# Substitutions in a minibinder against a CinA C-terminal domain protein

An arginine on one of the target's helices was the most distinctive residue of the site: in the starting model, binder aspartates paired with its charge while a phenylalanine lay against it. The target was a CinA C-terminal domain-containing protein from Microbacterium, and the binder was an 81-residue minibinder. All structures and binding effects described here were computed, and none was measured.

Target sequence: MTHIEELARRAQETGTVIAVAESLTSGNLAATIGAAEGAGDWFAGGVVAYRLETKHRVLDLAEGIDPCSPECAEQLARAVRDLTGADLAVSATGVGGPEPHDGHEPGTVYLGWSDGDATGHVLLELDGEPEQVIDGSVNAALGLLIDRMRR

Starting binder: MRATITYRKGGNRQTVTIEGPSIEDAEVTLPSEDYAVVRVYFDDGDSVELFLPREDIDEIEIELESDDGDDDEVVVVEVER

A model of the two together, with the target as the first chain:
Amino acid sequence: MTHIEELARRAQETGTVIAVAESLTSGNLAATIGAAEGAGDWFAGGVVAYRLETKHRVLDLAEGIDPCSPECAEQLARAVRDLTGADLAVSATGVGGPEPHDGHEPGTVYLGWSDGDATGHVLLELDGEPEQVIDGSVNAALGLLIDRMRR
Amino acid sequence: MRATITYRKGGNRQTVTIEGPSIEDAEVTLPSEDYAVVRVYFDDGDSVELFLPREDIDEIEIELESDDGDDDEVVVVEVER
């Protein structure tokens, strides 16, 4: 069973509505989830905010926060949960490469999560080309959603 | 100014609101049979994208409201399956 098949099964069984916020993954996470069987029942949608200013405008990112940081990931997840009315949200922000950005190496990705009571984050250090970093980030985000989902 | 995105799913209205002083335009595209993308444009060329699963959605309505409320604009896109 793939991650997306497992996510769909758990979301339907638990009645959990999810949302995602994306930066480096540029809509790939939302598109993957949106293509899942029955996603309309449990996926509220996803928000892509690539530029820092968009994160400030739409996802309430506080000024002075490094976009590649646990704080950013947590704030993005909380904000998209609030925006969409979801029960659980995950975010992905980081450096896809091929060049470092603001002192962070390619493949440095933070995933954030929020379930309304708590927030948290996961640091990923991924290898490979930007496409591989994005694919790895998407797969890890799906796993995080599965792990955080109540049964 | 704000962009209010309203769509009906299984008879229920769902609403997502994006606020910002610089919202200039919005559009809906249907790049896939599985999801729709609502893109909201800001006056500096930036944009934000909202991905919505298409299952059981008949239409997506976007209302752009100015800060003074006089120049409301409504866009409706039918989503057929």
């Amino acid at each position: 069973m793939t991650h997306i098949e497992e996510l769909a099964r758990r979301a339907q069984e638990t009645g959990t509505v999810i949302a995602v916020a994306e930066s480096l993954t540029s809509g790939n996470l939302a598109a993957t989830i949106g293509a899942a069987e029955g996603a309309g029942d449990w996926f509220a949608g996803g928000v892509v905010a690539y530029r820092l200013e968009t994160k400030h405008r739409v996802l309430d990112l506080a000024e002075g926060i490094d976009p590649c940081s646990p704080e950013c990931a947590e704030q993005l997840a909380r904000a998209v949960r609030d925006l969409t009315g979801a029960d659980l949200a995950v975010s992905a922000t980081g450096v896809g490469g091929p060049e470092p950005h603001d002192g962070h190496e390619p493949g440095t990705v933070y995933l954030g999560w929020s379930d309304g009571d708590a927030t948290g984050h996961v640091l990923l250090e991924l290898d490979g080309e930007p496409e591989q970093v994005i694919d790895g980030s998407v797969n890890a985000a799906l796993g995080l959603l599965i792990d955080r989902m109540r049964r | 100014m704000r962009a209010t995105i309203t769509y009906r799913k299984g008879g229920n209205r769902q609403t997502v609101t994006i606020e910002g002083p610089s919202i200039e335009d919005a559009e809906v595209t249907l790049p896939s049979e599985d999801y729709a993308v609502v893109r909201v444009y800001f006056d500096d060329g930036d944009s934000v994208e909202l991905f919505l699963p298409r299952e059981d959605i008949d239409e997506i309505e976007i209302e752009l409201e100015s800060d003074d409320g006089d120049d409301d604009e409504v866009v409706v896109v039918e989503v057929e399956r």

The binder's fifth strand made backbone hydrogen bonds to a target strand at Gly46 and Val48. Around this pairing, the target offered a helix bearing Thr54, Val58 and that arginine, Arg57, along with a hydrophobic spot at Leu83 and a surface rich in glycine and alanine near Gly40. Each variant was built on the best design so far, called the incumbent, and compared with it.

## 1. Lysine 9 to serine, valine 48 to leucine, glutamate 49 to leucine

Binder Lys9 had a hydrogen bond to the target's Gly40 backbone and a salt bridge to Asp41. Binder Val48 rested on target Thr54 and Val58, while Glu49 paired through its backbone with target Val48.

So, this variant versus the incumbent: the variant was predicted to bind more weakly. It had no reliable placement on the target. Loss of the lysine's polar contacts or crowding by the new Leu48 could have contributed, but the effects could not be separated.

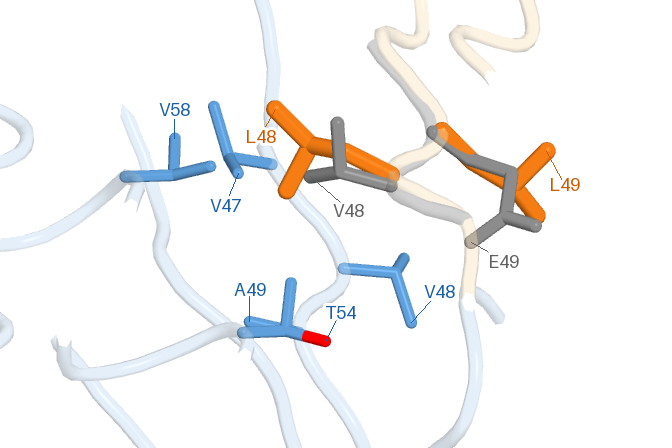
Binder valine 48 to leucine and glutamate 49 to leucine, overlaid on the earlier pose, with old side chains gray, new ones orange, and target Val47, Val48, Thr54 and Val58 blue. Here and below, any dashes link polar atoms that lie close in one sampled model; the text counts only contacts that most of the models share.

## 2. Isoleucine 18 to glutamate

Ile18, on the binder's second strand, lay against target Val58. The predicted consequence of the substitution was weakened binding. The model settled on no clear complex, plausibly because a carboxylate gives up water beside a valine and gains no polar partner in return.

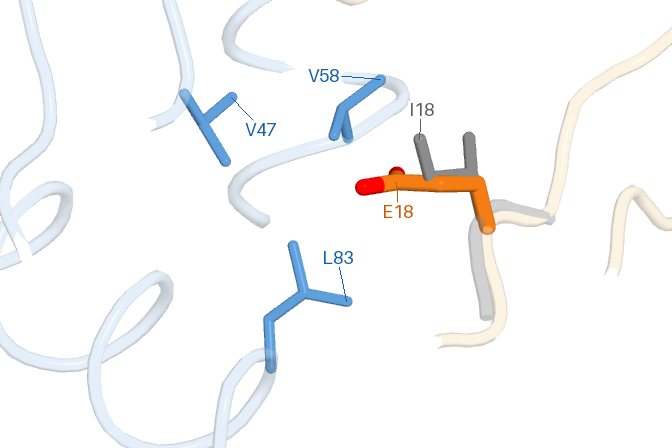
Isoleucine 18 to glutamate, overlaid on the earlier pose near target Val47, Val58 and Leu83.

## 3. Valine 16 to isoleucine

Val16, on the same strand, touched target Leu83. By prediction, isoleucine likely favored complex formation, and it was carried forward. Ile16 still met Leu83; its extra carbon may have filled the contact better while keeping the beta branching that suits a strand.

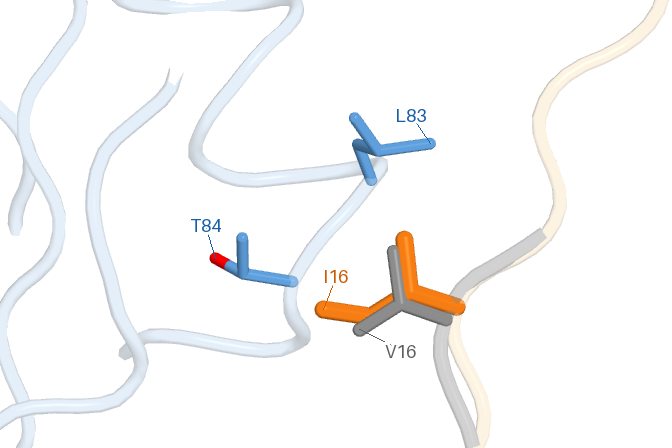
Valine 16 to isoleucine beside target Leu83 and Thr84.

## 4. Phenylalanine 42 to aspartate

Phe42, on the binder's fourth strand, leaned on target Arg57. With aspartate there, computed affinity decreased sharply relative to the incumbent. No dependable binding geometry emerged. Although aspartate complements arginine in charge, this position seemed to need the ring's broad surface, perhaps also to support the binder's own fold.

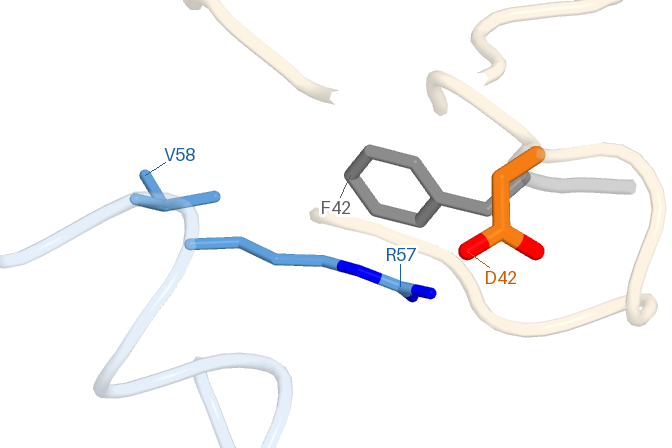
Phenylalanine 42 to aspartate, overlaid on the earlier pose near target Arg57 and Val58.

## 5. Isoleucine 16 to tryptophan, glutamate 49 to serine, phenylalanine 51 to tyrosine

Binder Ile16 contacted target Leu83, and Glu49 paired with target Val48. Phe51, on the fifth strand, covered target Gly27, Ala30 and Val48 and made a backbone hydrogen bond to Gly46.

The modelled complex held together less tightly than the incumbent's. Yet the backbone bonds survived, Trp16 reached additionally to target Gly45, Val47 and Thr84, Tyr51 pressed on Gly46, and binder Leu50 met target Val47. The wider contacts did not explain the loss; tryptophan's bulk, a buried tyrosine hydroxyl or serine's weaker strand preference might have been responsible.

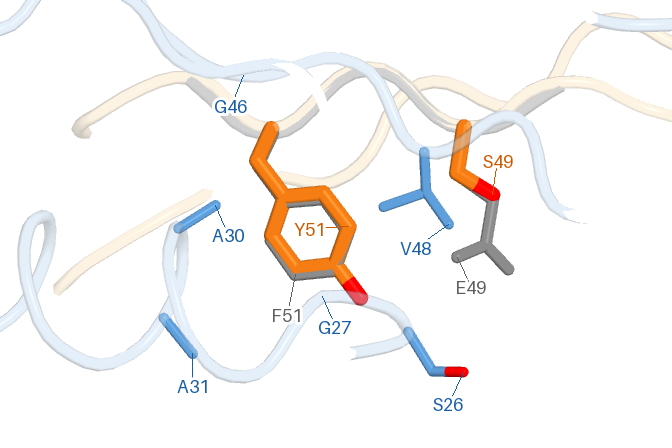
Phenylalanine 51 to tyrosine and glutamate 49 to serine beside target Gly27, Ala30, Gly46 and Val48.

## 6. Isoleucine 16 to leucine, glutamate 49 to glutamine, phenylalanine 51 to tryptophan

The same binder positions changed again: Ile16 on target Leu83, and Glu49 and Phe51 along the target strand. Note on this combination: it weakened predicted affinity for the target. The binder's position became uncertain. Tryptophan may have been too large for the surface at target Gly27 and Ala30, though it was not tested alone.

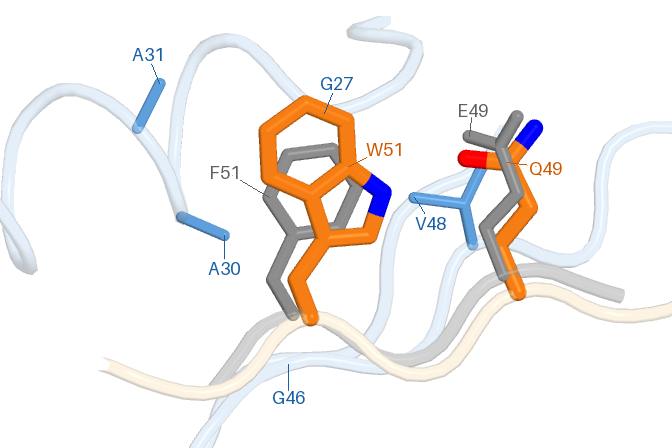
Phenylalanine 51 to tryptophan and glutamate 49 to glutamine beside target Gly27, Ala30, Gly46 and Val48.

## 7. Aspartate 44 to lysine

Asp44, in a binder loop, formed a salt bridge with target Arg57. Set against the incumbent, the lysine variant was expected to bind more weakly. It gave no trustworthy complex. Reversing the charge presumably replaced attraction to the arginine with repulsion.

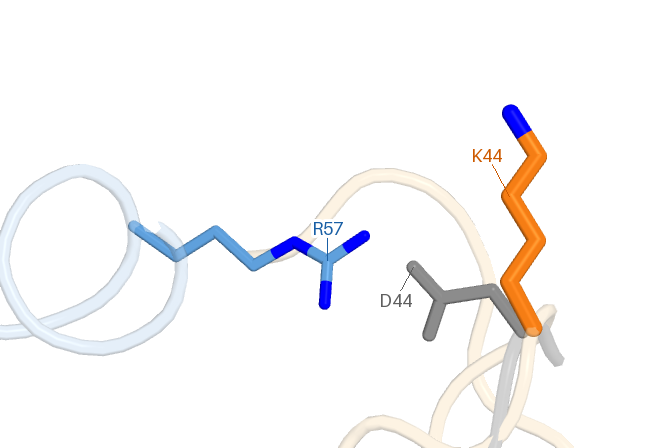
Aspartate 44 to lysine, overlaid on the earlier pose near target Arg57.

## 8. Glutamate 49 to threonine

Binder Glu49 engaged target Val48 only through its backbone. The computed consequence of threonine was weakened binding. Thr49 kept the hydrogen bond and added packing against the same valine. Threonine also generally suits strands, so neither the contacts nor that preference accounted for the result.

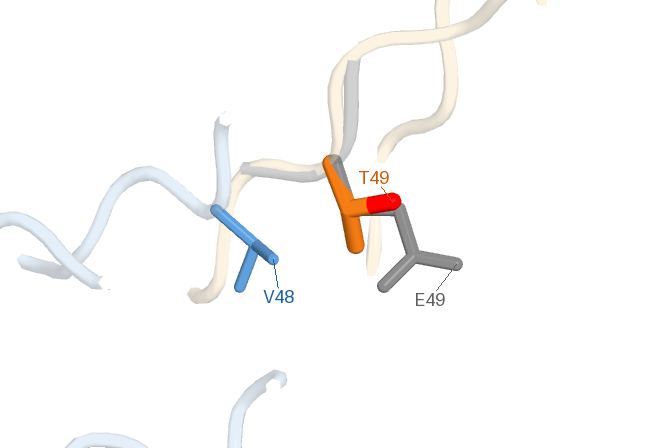
Glutamate 49 to threonine beside target Val48.

## 9. Aspartate 34 to valine, aspartate 46 to histidine, phenylalanine 51 to histidine

Binder loop residue Asp34 touched target Ala35. Asp46, on the fifth strand, lay against target Arg51, hydrogen-bonded to Thr54 and formed a salt bridge with Arg57. Phe51 covered target Gly27, Ala30 and Val48.

Together, the substitutions were predicted to disfavor complex formation strongly. No convincing arrangement remained. Removing a charge partner of Arg57 and placing a polar ring on a nonpolar patch were both plausible causes, with their shares unknown.

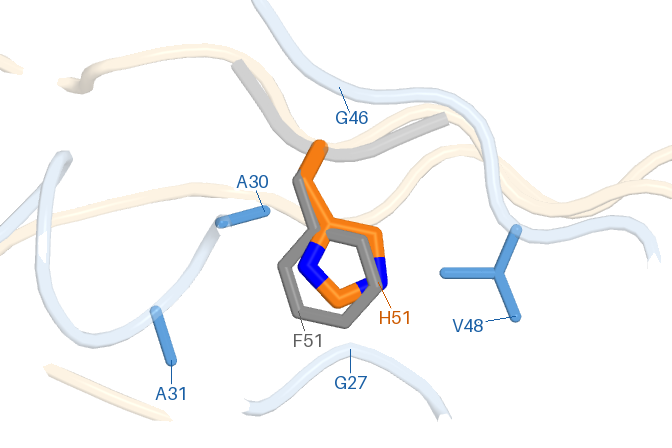
Phenylalanine 51 to histidine, overlaid on the earlier pose near target Gly27, Ala30, Gly46 and Val48.

## 10. Proline 53 to histidine

Pro53, late in the binder's fifth strand, nestled against target Gly40 and Phe43. With histidine on the binder, modelled affinity fell far below the incumbent's. The variant could not be placed with confidence. Proline's compact ring and restrained backbone probably allowed a close approach that histidine could not.

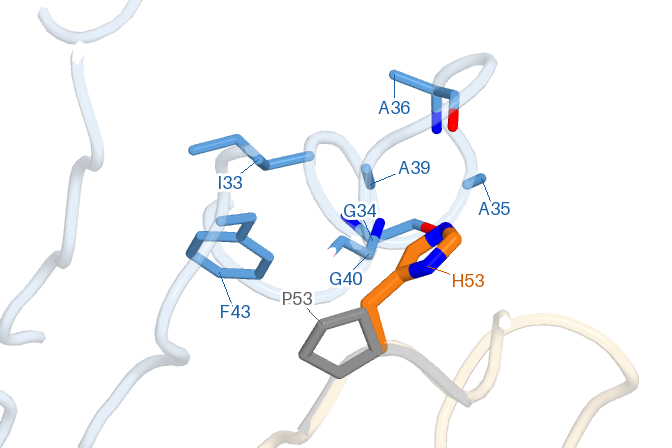
Proline 53 to histidine, overlaid on the earlier pose near target Gly34, Ala39, Gly40 and Phe43.

## 11. Glutamate 55 to arginine

Binder loop residue Glu55 touched target Gly38 and Gly40 and hydrogen-bonded to the Gly40 backbone, but sat near the like charge of Asp41. The variant was predicted to bind about as tightly as the incumbent and was not kept. Arg55 made no lasting target contact, so relief from repulsion may have offset the lost interactions.

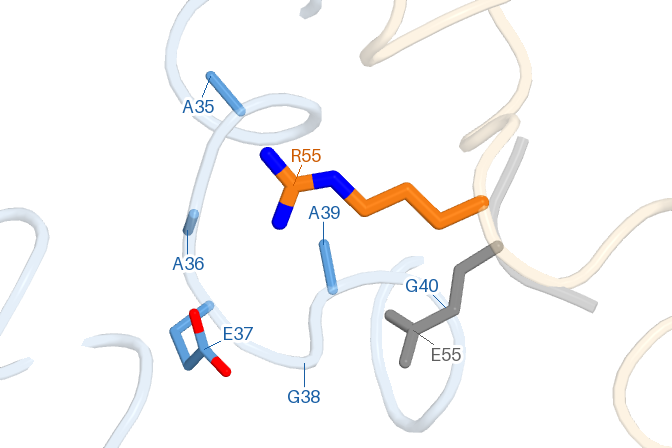
Glutamate 55 to arginine near target Glu37, Gly38, Ala39 and Gly40.

## 12. Glycine 20 to asparagine

Gly20, on the binder's second strand, had no consistent contact with the target. Note on asparagine here: it improved predicted affinity and joined the incumbent. Asn20 rested against target Arg57, and binder Ile16 gained contact with target Thr84. The added packing may have helped, as may replacing a flexible glycine within a strand.

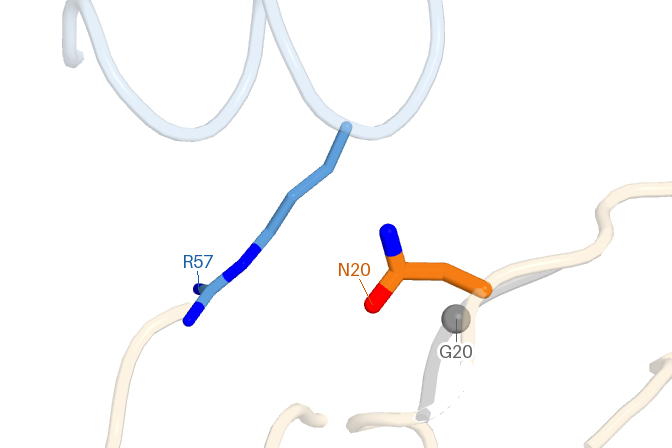
Glycine 20 to asparagine beside target Arg57.

## 13. Proline 53 to tryptophan

Binder Pro53 now sat against target Ala39, Gly40 and Phe43. So, tryptophan versus the incumbent: the variant bound far more weakly in the prediction. No well-defined complex formed. As with histidine, a larger ring and the loss of proline's rigidity seemed ill suited to this close approach.

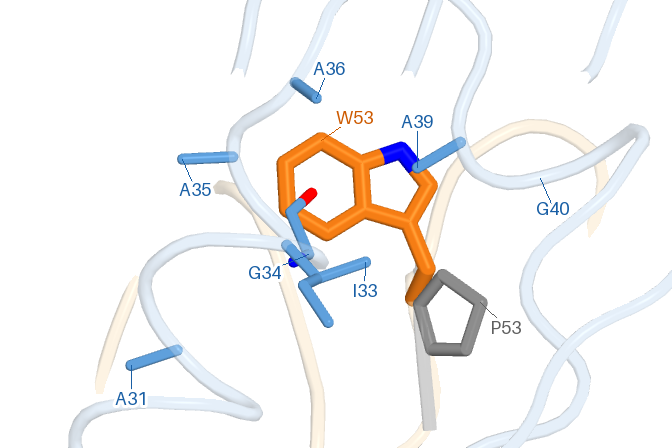
Proline 53 to tryptophan, overlaid on the earlier pose near target Gly34, Ala35, Ala39 and Gly40.

## 14. Tyrosine 7 to alanine, serine 22 to aspartate, glutamate 49 to leucine

Tyr7, on the binder's first strand, grazed target Ala44, and loop residue Ser22 only brushed target Arg57. Glu49 held its backbone bond to target Val48.

The predicted consequence was greatly strengthened binding, and all three substitutions were carried forward. Ala7 had no stable target contact, but binder Gln14 gained a hydrogen bond to the target's Ala44 backbone. Asp22 lay against Arg57 and formed a salt bridge with it, despite nearby target Glu53. Leu49 retained the backbone bond and added packing on target Val48.

No single substitution could take the credit. Leu49 had also appeared in the weaker first variant, and Thr49 had reached the same valine without benefit.

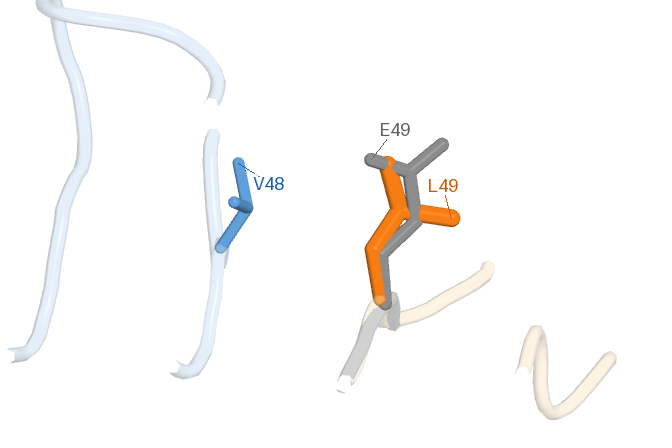
Glutamate 49 to leucine beside target Val48.

## 15. Threonine 29 to leucine, phenylalanine 51 to isoleucine, glutamate 65 to threonine

Binder Thr29 and Glu65, on the third and sixth strands, had no regular target contact; Phe51 covered target Gly27, Ala30 and Val48. By prediction, the set likely left complex formation about unaffected, and it was not adopted. Leu29 and Thr65 stayed out of the interface, while Ile51 kept the ring's partners and the backbone bond to target Gly46.

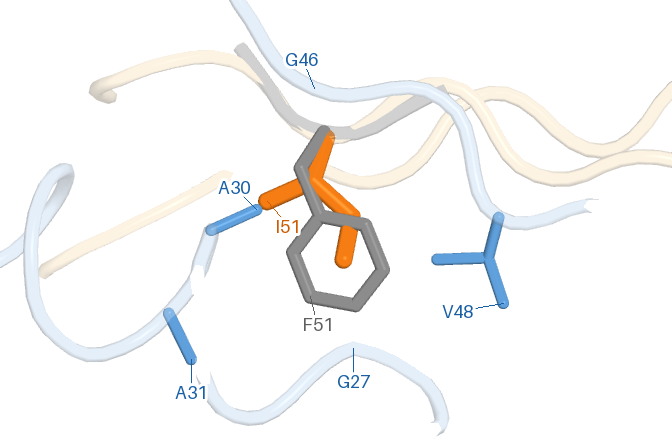
Phenylalanine 51 to isoleucine beside target Gly27, Ala30, Gly46 and Val48.

## 16. Proline 53 to phenylalanine

Binder Pro53 still contacted target Ala39, Gly40 and Phe43. With phenylalanine in its place, computed affinity decreased greatly relative to the incumbent. Phe53 touched target Gly34, Ala39 and Gly40 but lost Phe43. Elsewhere, binder Asp46 gained packing and a salt bridge with target Arg51, and binder Phe51 pressed on target Gly46, without rescuing the variant. Since a nonpolar ring also fared badly, proline's size or backbone shape probably mattered more than hydrophobicity alone.

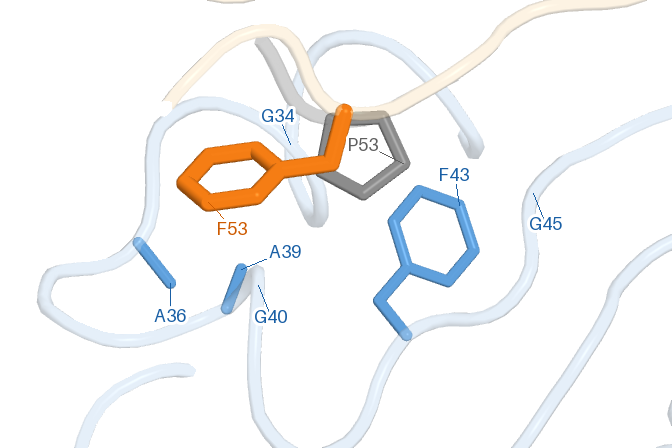
Proline 53 to phenylalanine among target Gly34, Ala39, Gly40 and Phe43.

## 17. Phenylalanine 51 to isoleucine

Binder Phe51, lying over target Gly27, Ala30 and Val48, was this time replaced alone. The modelled complex was about as tight as the incumbent's, and phenylalanine stayed. Ile51 kept Gly27, Ala30 and the backbone bond to Gly46, though here it missed target Val48. An aromatic ring therefore appeared unnecessary on this patch.

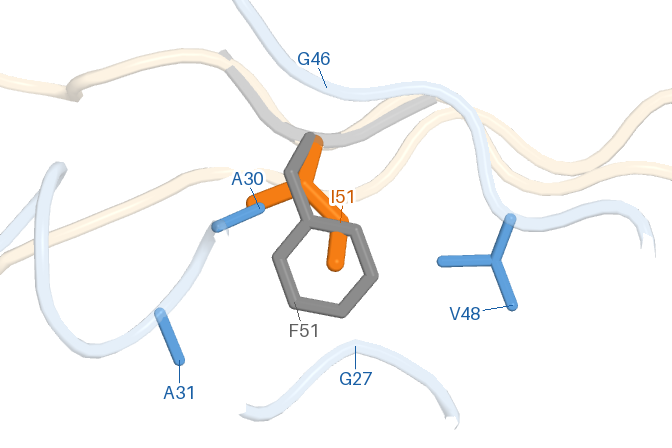
Phenylalanine 51 to isoleucine near target Gly27, Ala30, Ala31, Gly46 and Val48.

## 18. Arginine 8 to threonine

Arg8, on the binder's first strand, made no sustained target contact. Note on threonine here: it left predicted affinity about as it was and was not retained. Thr8 did not engage the target either. Binder Asp43 gained a salt bridge to target Arg57 without evident benefit, perhaps because that arginine already had acidic partners.

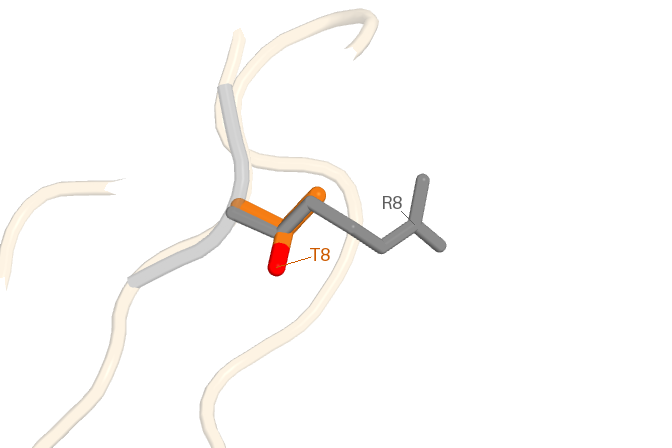
Arginine 8 to threonine, with no target residue near enough to be drawn.

## 19. Aspartate 22 to asparagine

Binder Asp22 packed against target Arg57 and paired with its charge, close to the negative target Glu53. Set against the incumbent, the asparagine variant was predicted to bind about the same, and aspartate stayed. Asn22 only skimmed Arg57. The salt bridge thus seemed dispensable, possibly because repulsion from Glu53 offset it, and was unlikely to explain the gain in variant 14 by itself.

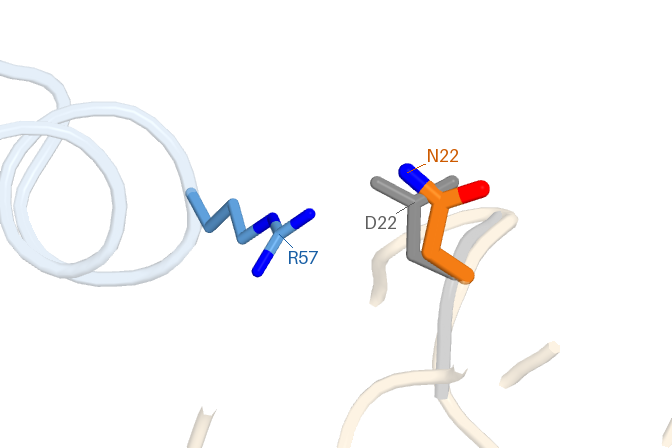
Aspartate 22 to asparagine beside target Arg57.

## The resulting design and what the predictions favored

The best design was variant 14, predicted to bind far better than the start and modelled with a confident interface. It carried tyrosine 7 to alanine, valine 16 to isoleucine, glycine 20 to asparagine, serine 22 to aspartate and glutamate 49 to leucine.

Final binder: MRATITARKGGNRQTITIENPDIEDAEVTLPSEDYAVVRVYFDDGDSVLLFLPREDIDEIEIELESDDGDDDEVVVVEVER

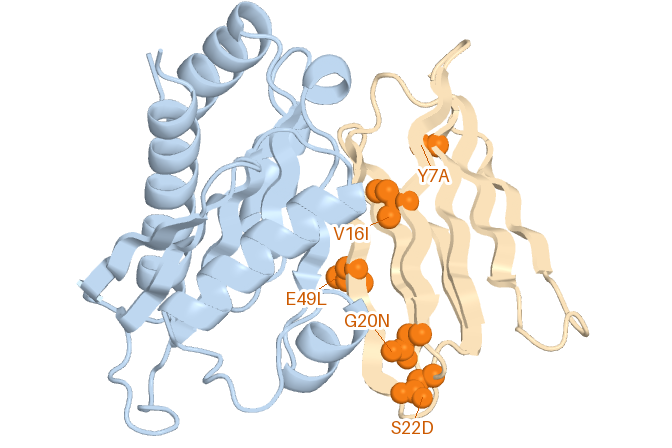
The whole final complex, with the target pale blue, the binder pale orange and side chains that differ from the start as orange spheres.

The predictions favored a binder strand paired through positions 49 and 51 with target Val48 and Gly46, flanked by nonpolar side chains of moderate size. Binder position 51 accepted phenylalanine or isoleucine. Leucine at 49 belonged to the best combination, whereas threonine there was unfavorable. On the second strand, isoleucines at 16 and 18 suited target Leu83 and Val58. Proline at binder position 53, against target Ala39, Gly40 and Phe43, was strongly preferred over every larger ring tried.

Around target Arg57, the predictions favored packing from binder Phe42 and Asn20 together with negative charge at Asp44 and probably Asp46; further salt bridges added little. They argued against placing acids at binder positions 18 or 42, reversing the charge at 44, or putting an aromatic ring at 53. Tryptophan at 16 and larger or more polar rings at 51 also warranted caution, although these were seen only alongside other substitutions.